Side-chain changes in a minibinder against actinohivin

The target is actinohivin, from Streptomycetaceae: MAAGAVIALTALMATPVTASASAQGKTLVQMATYRCLDSNGSGQVYTLPCNGGPYQRWATTGDGGLRNEATGRCLDSNGAGQVYTLPCNNGSYQKWTAVAHTLRNAATRNCLDARTAGGVYAPSCNGGNYQQWSPFG

The starting binder: MSRSEFLERANQALARFNVSYNRAKKSGDFDEEKVVKDLKEVFREMKELAKNSVSAEEVEKMFKNFLKKNGLEGLLDKLR

Predicted starting complex, target first:
């Protein structure tokens, strides 16, 4: 009798406490270049040398978005493959699915990519390491 | 571990180095001896991660590519 109640109590105490969306984001490192995804207050997105700062930290939203810690804006894309940030709107153009280190846009099905010079865009997914991003932090 | 897990963890080790290195460069606290020491530590960590998943030759290629991409090729002789 008491053992069953104790187990139920301990199970309640042991229910997984998973942190909801973290306020502290992660750096996203491009595997091809070792540069980090960065953004500014005007909504431009590019890569820069990794510095661990809040402009390079991206927090996952509960709805699959990536929010820049410094600006509060969310990573967004369009059918033309442009990448930028906008105010977070929970729309499918702001949802990014991690698949084998790729970041695929839910609306367009394109993959986050960056040129060696730092220009960020979202072309068709190609499986290459320019489209592979490692979270760090 | 899998090759994919090795790549993720190896990139994370390299990223930790890059954050520290780029902060030091920005603040004017560059110290080549520290950079060399830190790179040796990262390379050692990458080799440990690779034990049963990736060849030593592939780890070395990845590390040398990292040095090249970050303008650190000039330190190769000091890392041997």
């Amino acid at each position: 009798m008491a053992a069953g109640a104790v187990i139920a109590l301990t199970a309640l105490m042991a229910t997984p406490v998973t942190a909801s969306a973290s306020a502290q984001g992660k750096t996203l490192v491009q595997m091809a270049t070792y540069r980090c995804l960065d953004s500014n207050g005007s909504g431009q997105v590019y890569t820069l040398p990794c510095n661990g700062g809040p402009y390079q930290r991206w927090a996952t939203t509960g709805d699959g978005g990536l929010r820049n810690e410094a600006t509060g804006r969310c990573l967004d894309s369009n059918g033309a493959g442009q990448v930028y940030t906008l105010p977070c709107n929970n729309g499918s153009y702001q949802k990014w699915t991690a698949v084998a280190h790729t970041l695929r846009n839910a609306a367009t099905r394109n993959c986050l990519d960056a040129r060696t010079a730092g220009g960020v865009y979202a072309p068709s997914c190609n499986g290459g390491n320019y489209q592979q991003w490692s979270p760090f932090g | 571990m899998s090759r994919s897990e090795f790549l993720e963890r190896a990139n994370q080790a390299l990223a930790r180095f890059n954050v520290s290195y780029n902060r030091a460069k920005k603040s004017g606290d560059f110290d080549e001896e520290k950079v060399v020491k830190d790179l040796k530590e990262v390379f050692r960590e990458m080799k440990e991660l690779a034990k049963n998943s990736v060849s030593a030759e592939e780890v070395e290629k990845m590390f040398k590519n990292f040095l090249k991409k970050n303008g650190l090729e000039g330190l190769l002789d000091k890392l041997r």

Every structure and binding effect described here was predicted by computation, not measured.

1. The first candidate had methionine in place of Phe66, a residue in the binder's third helix that lay against the target's Tyr34. Predicted affinity fell sharply, and no reliable bound structure emerged. A flexible chain probably could not replace the packing of one aromatic ring against another. The starting design remained the baseline.

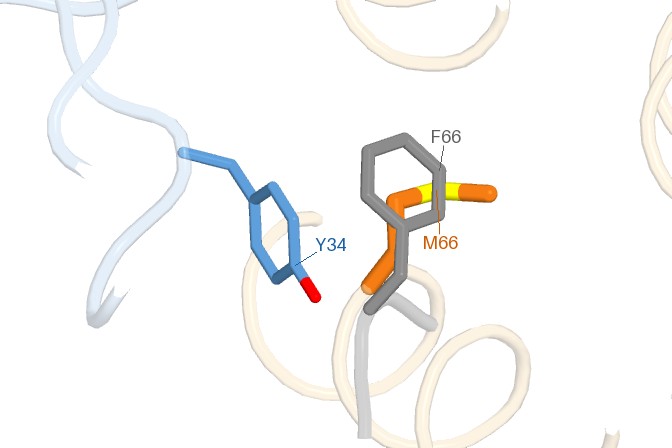
Methionine in place of Phe66, laid onto the baseline pose near target Tyr34, with the old side chain gray, the new one orange and target residues blue. Throughout, dashed lines are the polar contacts of just the one model drawn; some don't hold up in repeat predictions, and the text doesn't count them.

2. Methionine was tried in place of Lys69, another third-helix residue touching target Tyr34. Predicted affinity rose, making this the baseline. Met69 kept that contact and added target Thr33, while the binder's Gln12 gained contact with target Phe136. An uncharged chain may have settled more easily against this loop and ring.

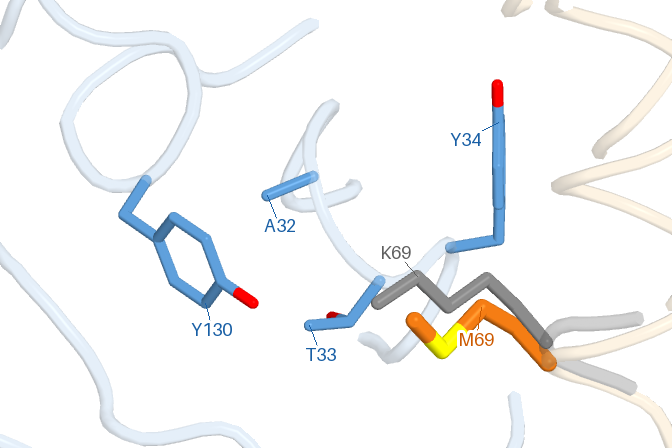
Methionine in place of Lys69, with target Thr33 and Tyr34.

3. Next came tyrosine in place of Met69, which rested on target Thr33 and Tyr34. A large rise in predicted affinity followed, and the change was kept. Tyr69 gave up Tyr34 but held Thr33, reached target Thr116 and hydrogen-bonded through its backbone to target Arg35. In the first helix, Asn11 met target Val29, Asn22 met target Asn51, and Gln12 formed a hydrogen bond to target Ser134. The ring may thus have improved the seating of the whole binder.

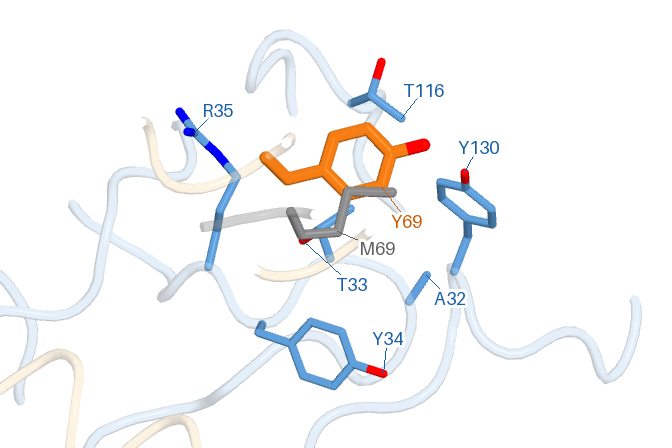
Tyrosine in place of Met69, with target Thr33, Tyr34, Arg35 and Thr116.

4. This candidate carried valine in place of Ala15, a first-helix residue against target Phe136. Predicted affinity held about level, so the baseline stood. Val15 added target Val29 and Cys50, but the contact of the binder's Asn11 with Val29 disappeared, as did the bond from its Gln12 to target Ser134. Gains and losses apparently cancelled.

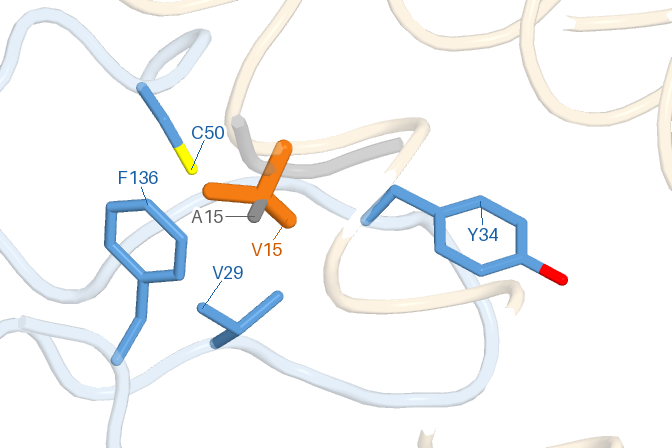
Valine in place of Ala15, with target Val29, Cys50 and Phe136.

5. Histidine was put in place of Asn65, a third-helix residue with no consistent target contact. Predicted affinity fell steeply, and the change was discarded. The complex could no longer be modelled with confidence, a result the contacts did not explain.

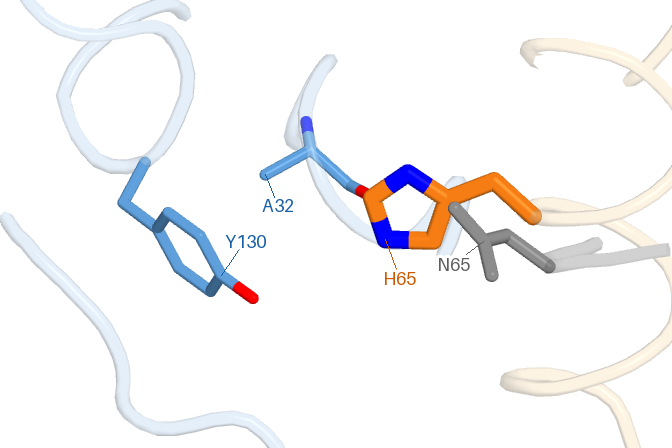
Histidine in place of Asn65, with target Ala32 and Tyr130.

6. Lysine stood in place of Gln12, which hydrogen-bonded to target Ser134 and the backbone of Pro135 and leaned on Phe136. Predicted affinity fell, and glutamine stayed. Lys12 retained only the Phe136 contact. An amide can both donate and accept hydrogen bonds, and probably matched this strand better than a charged amine did.

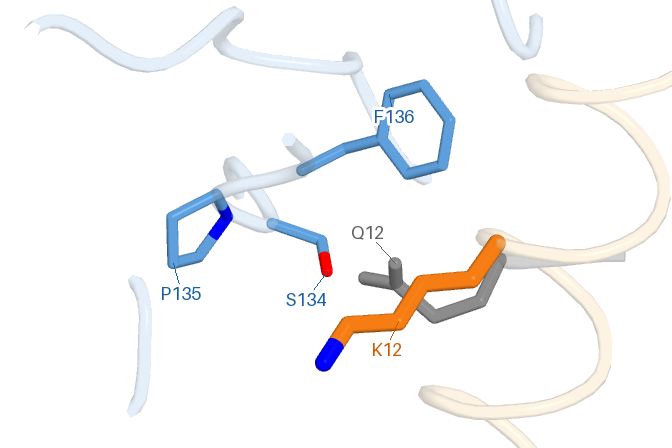
Lysine in place of Gln12, with target Ser134, Pro135 and Phe136.

7. The next change was histidine in place of Glu8, a first-helix residue that only grazed target Met31, His101 and Ser134. The baseline survived, since predicted affinity fell. Yet His8 lay against His101 and hydrogen-bonded to Ser134, which the binder's Asn11 now touched too. These added contacts offered no explanation for the decline.

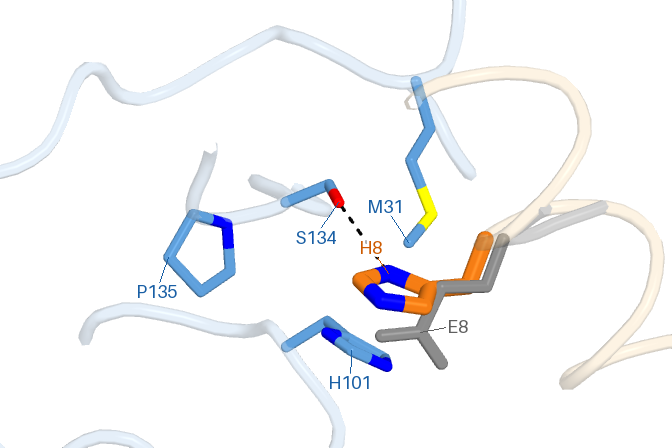
Histidine in place of Glu8, with target Met31, His101 and Ser134.

8. Four changes came together: aspartate in place of Glu8, alanine in place of Arg16, glutamine in place of Asn18 and aspartate in place of Asn70. Glu8 had skimmed the target, Arg16 had rested on its Phe136, Asn18 had brushed its Tyr34, Pro49 and Cys50, and Asn70 had hydrogen-bonded to its Thr33 backbone. Predicted affinity fell heavily, with no dependable pose, and none was kept. Lost packing at position 16 or a new charge near a backbone oxygen at 70 might have contributed, but neither was tested alone.

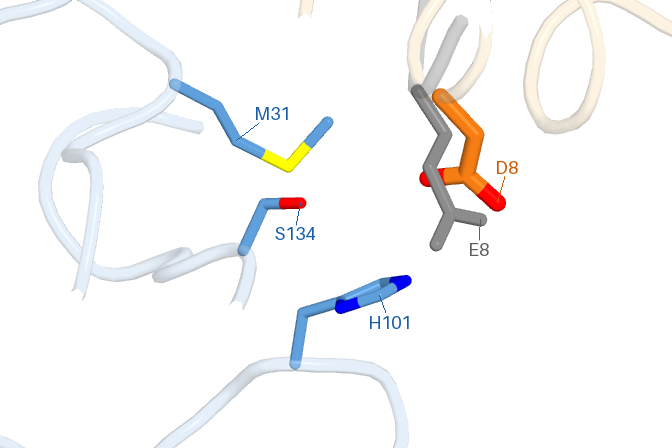
Aspartate in place of Glu8, laid onto the baseline pose near target Met31, His101 and Ser134.

9. Leucine was tried in place of Gln12, the partner of target Ser134, Pro135 and Phe136. The result was a fall in predicted affinity, leaving the baseline as it was. Like lysine, leucine kept Phe136 and lost both hydrogen bonds, and a new bond from the binder's Asn11 to the target's Gln30 backbone evidently did not compensate. Packing alone seemed insufficient here.

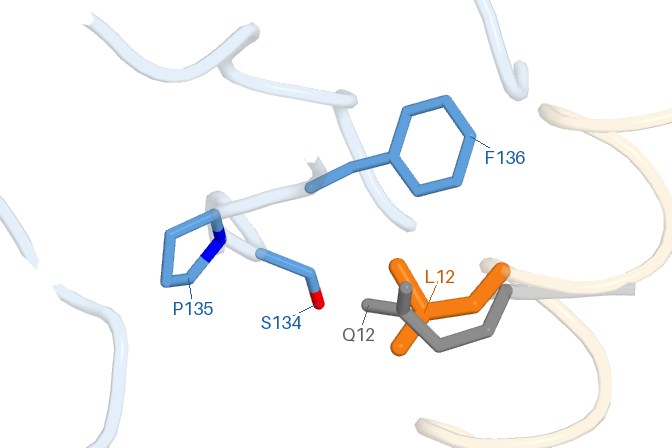
Leucine in place of Gln12, with target Ser134, Pro135 and Phe136.

10. This candidate combined valine in place of Leu7, phenylalanine in place of Glu8, aspartate in place of Arg16 and glutamate in place of Met62. Arg16 had lain on target Phe136, while the others made glancing contacts: Leu7 with target Met31, Glu8 with Met31, His101 and Ser134, and Met62 with Tyr34. Predicted affinity fell, and the set was dropped. Val7 and Phe8 firmed up their contacts, Asp16 kept Phe136, and Glu62 hydrogen-bonded to Tyr34. However, the binder's Gln12 lost its bond to Ser134, a possible cost that could not be traced to any one change.

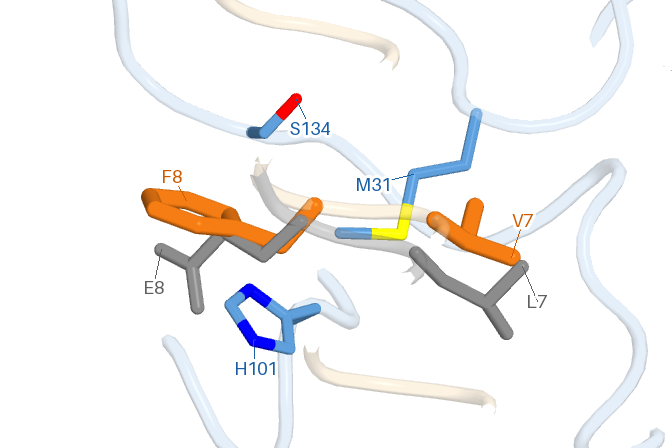
Phenylalanine in place of Glu8 and valine in place of Leu7, with target Met31, His101 and Ser134.

11. Leucine was put in place of Phe66, the binder's ring against target Tyr34. Predicted affinity fell far below the baseline, and phenylalanine was retained. As with methionine, no trustworthy complex was obtained. Both replacements were hydrophobic, which suggested that the size and flat shape of the ring mattered.

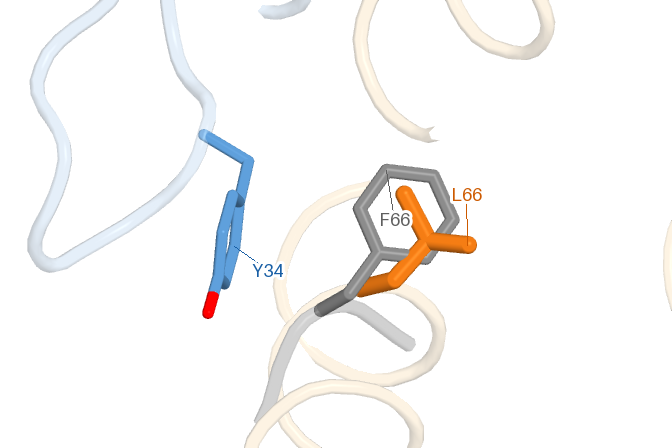
Leucine in place of Phe66, laid onto the baseline pose near target Tyr34.

12. The next set was isoleucine in place of Leu14, leucine in place of Arg23, leucine in place of Phe66 and isoleucine in place of Tyr69. Leu14 and Phe66 had touched target Tyr34, Arg23 had hydrogen-bonded to the target backbone at Asn51 and Gly52, and Tyr69 had engaged target Thr33, Arg35 and Thr116. A steep fall in predicted affinity left the baseline in place. The binder had no convincing placement, but Leu66 alone had already done this, so the other changes could not be judged.

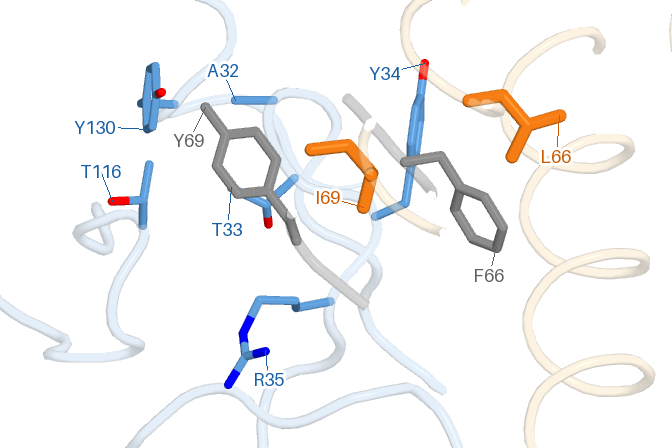
Isoleucine in place of Tyr69 and leucine in place of Phe66, with target Thr33, Tyr34, Arg35 and Thr116.

13. Threonine stood in place of Val19, which sat in the first helix against the target loop of Cys50, Asn51 and Gly52. Predicted affinity fell greatly, the pose became uncertain, and valine stayed. Threonine has nearly the shape of valine, with a hydroxyl for one methyl group, so the likely cost was burying a polar group where nonpolar packing was needed.

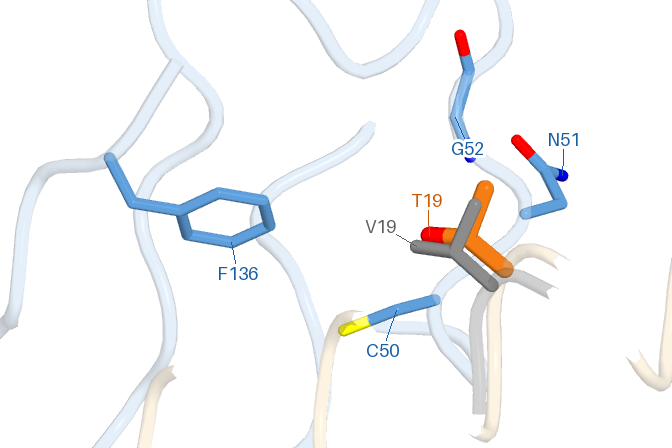
Threonine in place of Val19, with target Cys50, Asn51, Gly52 and Phe136.

14. This candidate had methionine in place of Glu8, alanine in place of Val19, lysine in place of Arg23 and phenylalanine in place of Tyr69. Glu8 had been marginal to the interface, Val19 and Arg23 had held the target loop around Asn51, and Tyr69 had met target Thr33, Arg35 and Thr116. Predicted affinity fell markedly, and nothing was carried forward. Phe69 preserved the tyrosine's contacts and Met8 lay on target His101, but Ala19 reached only Asn51 and Lys23 made no lasting contact. A looser hold on the loop was a plausible cause, though not an isolated one.

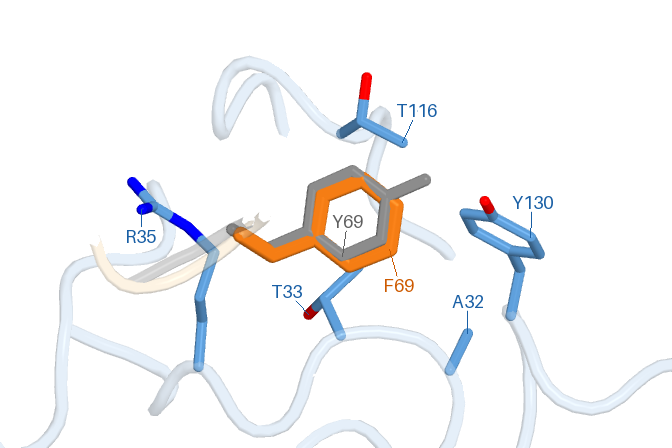
Phenylalanine in place of Tyr69, with target Thr33, Arg35 and Thr116.

15. Another candidate had phenylalanine in place of Asn11, valine in place of Ala15, isoleucine in place of Val19 and methionine in place of Tyr69. On the target, Asn11 had touched Val29, Ala15 had touched Phe136, Val19 had met Cys50 through Gly52, and Tyr69 had engaged Thr33, Arg35 and Thr116. Predicted affinity rose, and all four entered the baseline. Phe11 spanned target Val29, Met31, Tyr34 and Ser134, Val15 added Val29, and Ile19 added Phe136. Met69 kept only Thr33, while the binder's Asn22 lost target Asn51 and its Asn70 lost the bond to Thr33. Fuller hydrophobic packing along the first helix probably outweighed these losses, although no single change could be credited.

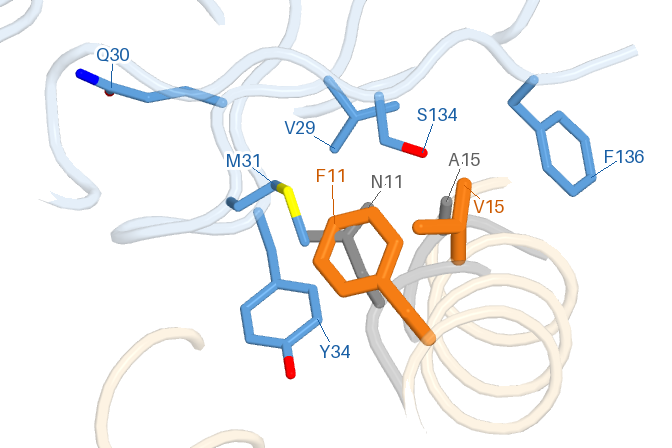
Phenylalanine in place of Asn11 and valine in place of Ala15, with target Val29, Met31, Tyr34, Ser134 and Phe136.

16. Tryptophan in place of Phe11 was combined with glutamate in place of Ile19, proline in place of Phe66 and alanine in place of Met69. Phe11 had covered the target patch around Val29 and Met31, Ile19 the Cys50 loop and Phe136, Phe66 the ring of Tyr34, and Met69 the neighboring Thr33. Predicted affinity fell a long way, and the baseline held. The binder adopted a different pose, with Trp11 touching more residues, Glu19 disengaged, Pro66 on target Tyr34 and Phe136, and Ala69 moved to target Thr27, Cys50 and Phe136. A charge at a nonpolar site and a proline within a helix could each have upset the fit.

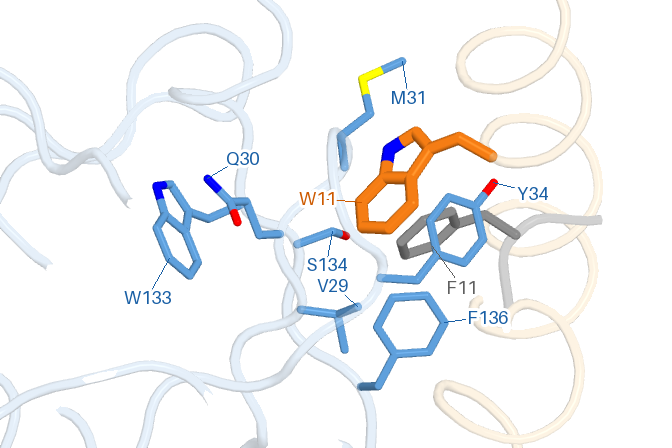
Tryptophan in place of Phe11, with target Val29, Gln30, Met31, Tyr34, Ser134 and Phe136.

Candidate 15 was the best overall, with a confidently modelled interface and a predicted affinity far above that of the start. It differed from the starting binder in having Phe11, Val15, Ile19 and Met69.

Its sequence was: MSRSEFLERAFQALVRFNISYNRAKKSGDFDEEKVVKDLKEVFREMKELAKNSVSAEEVEKMFKNFLKMNGLEGLLDKLR

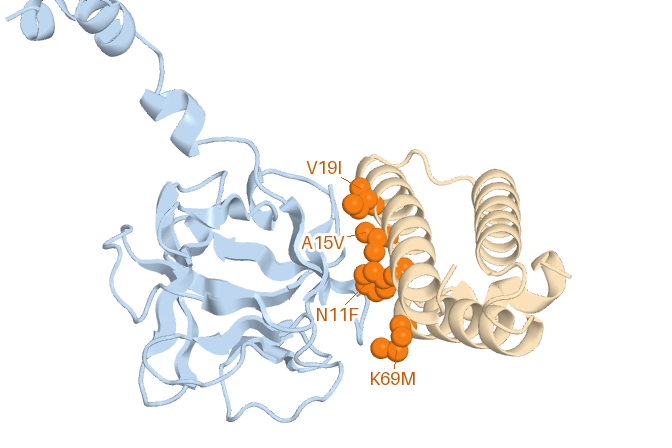
The final complex, with the target pale blue, the binder pale orange and the side chains that differ from the start as orange spheres.

The predictions favored a hydrophobic face on the binder's first helix, with Phe11, Leu14, Val15 and Ile19 covering target Val29, Met31, Tyr34, Phe136 and the Cys50 loop. Polar binder residues flanked it. Gln12 hydrogen-bonded to target Ser134 and Pro135, Arg16 lay on Phe136, and Asn18, Asn22 and Arg23 bonded to the target backbone at Tyr34, Cys50 and Asn51, respectively. In the third helix, the predictions favored an aromatic ring at position 66 against target Tyr34 and a sizeable uncharged residue at 69 beside target Thr33. Tyrosine did best there among single changes, although the best design carried methionine. The predictions argued against losing the ring at 66, the amide at 12 or the nonpolar character of 19, and against histidine at 8 or 65. Added contacts at the edge of the site, around position 8, brought no predicted benefit in any candidate.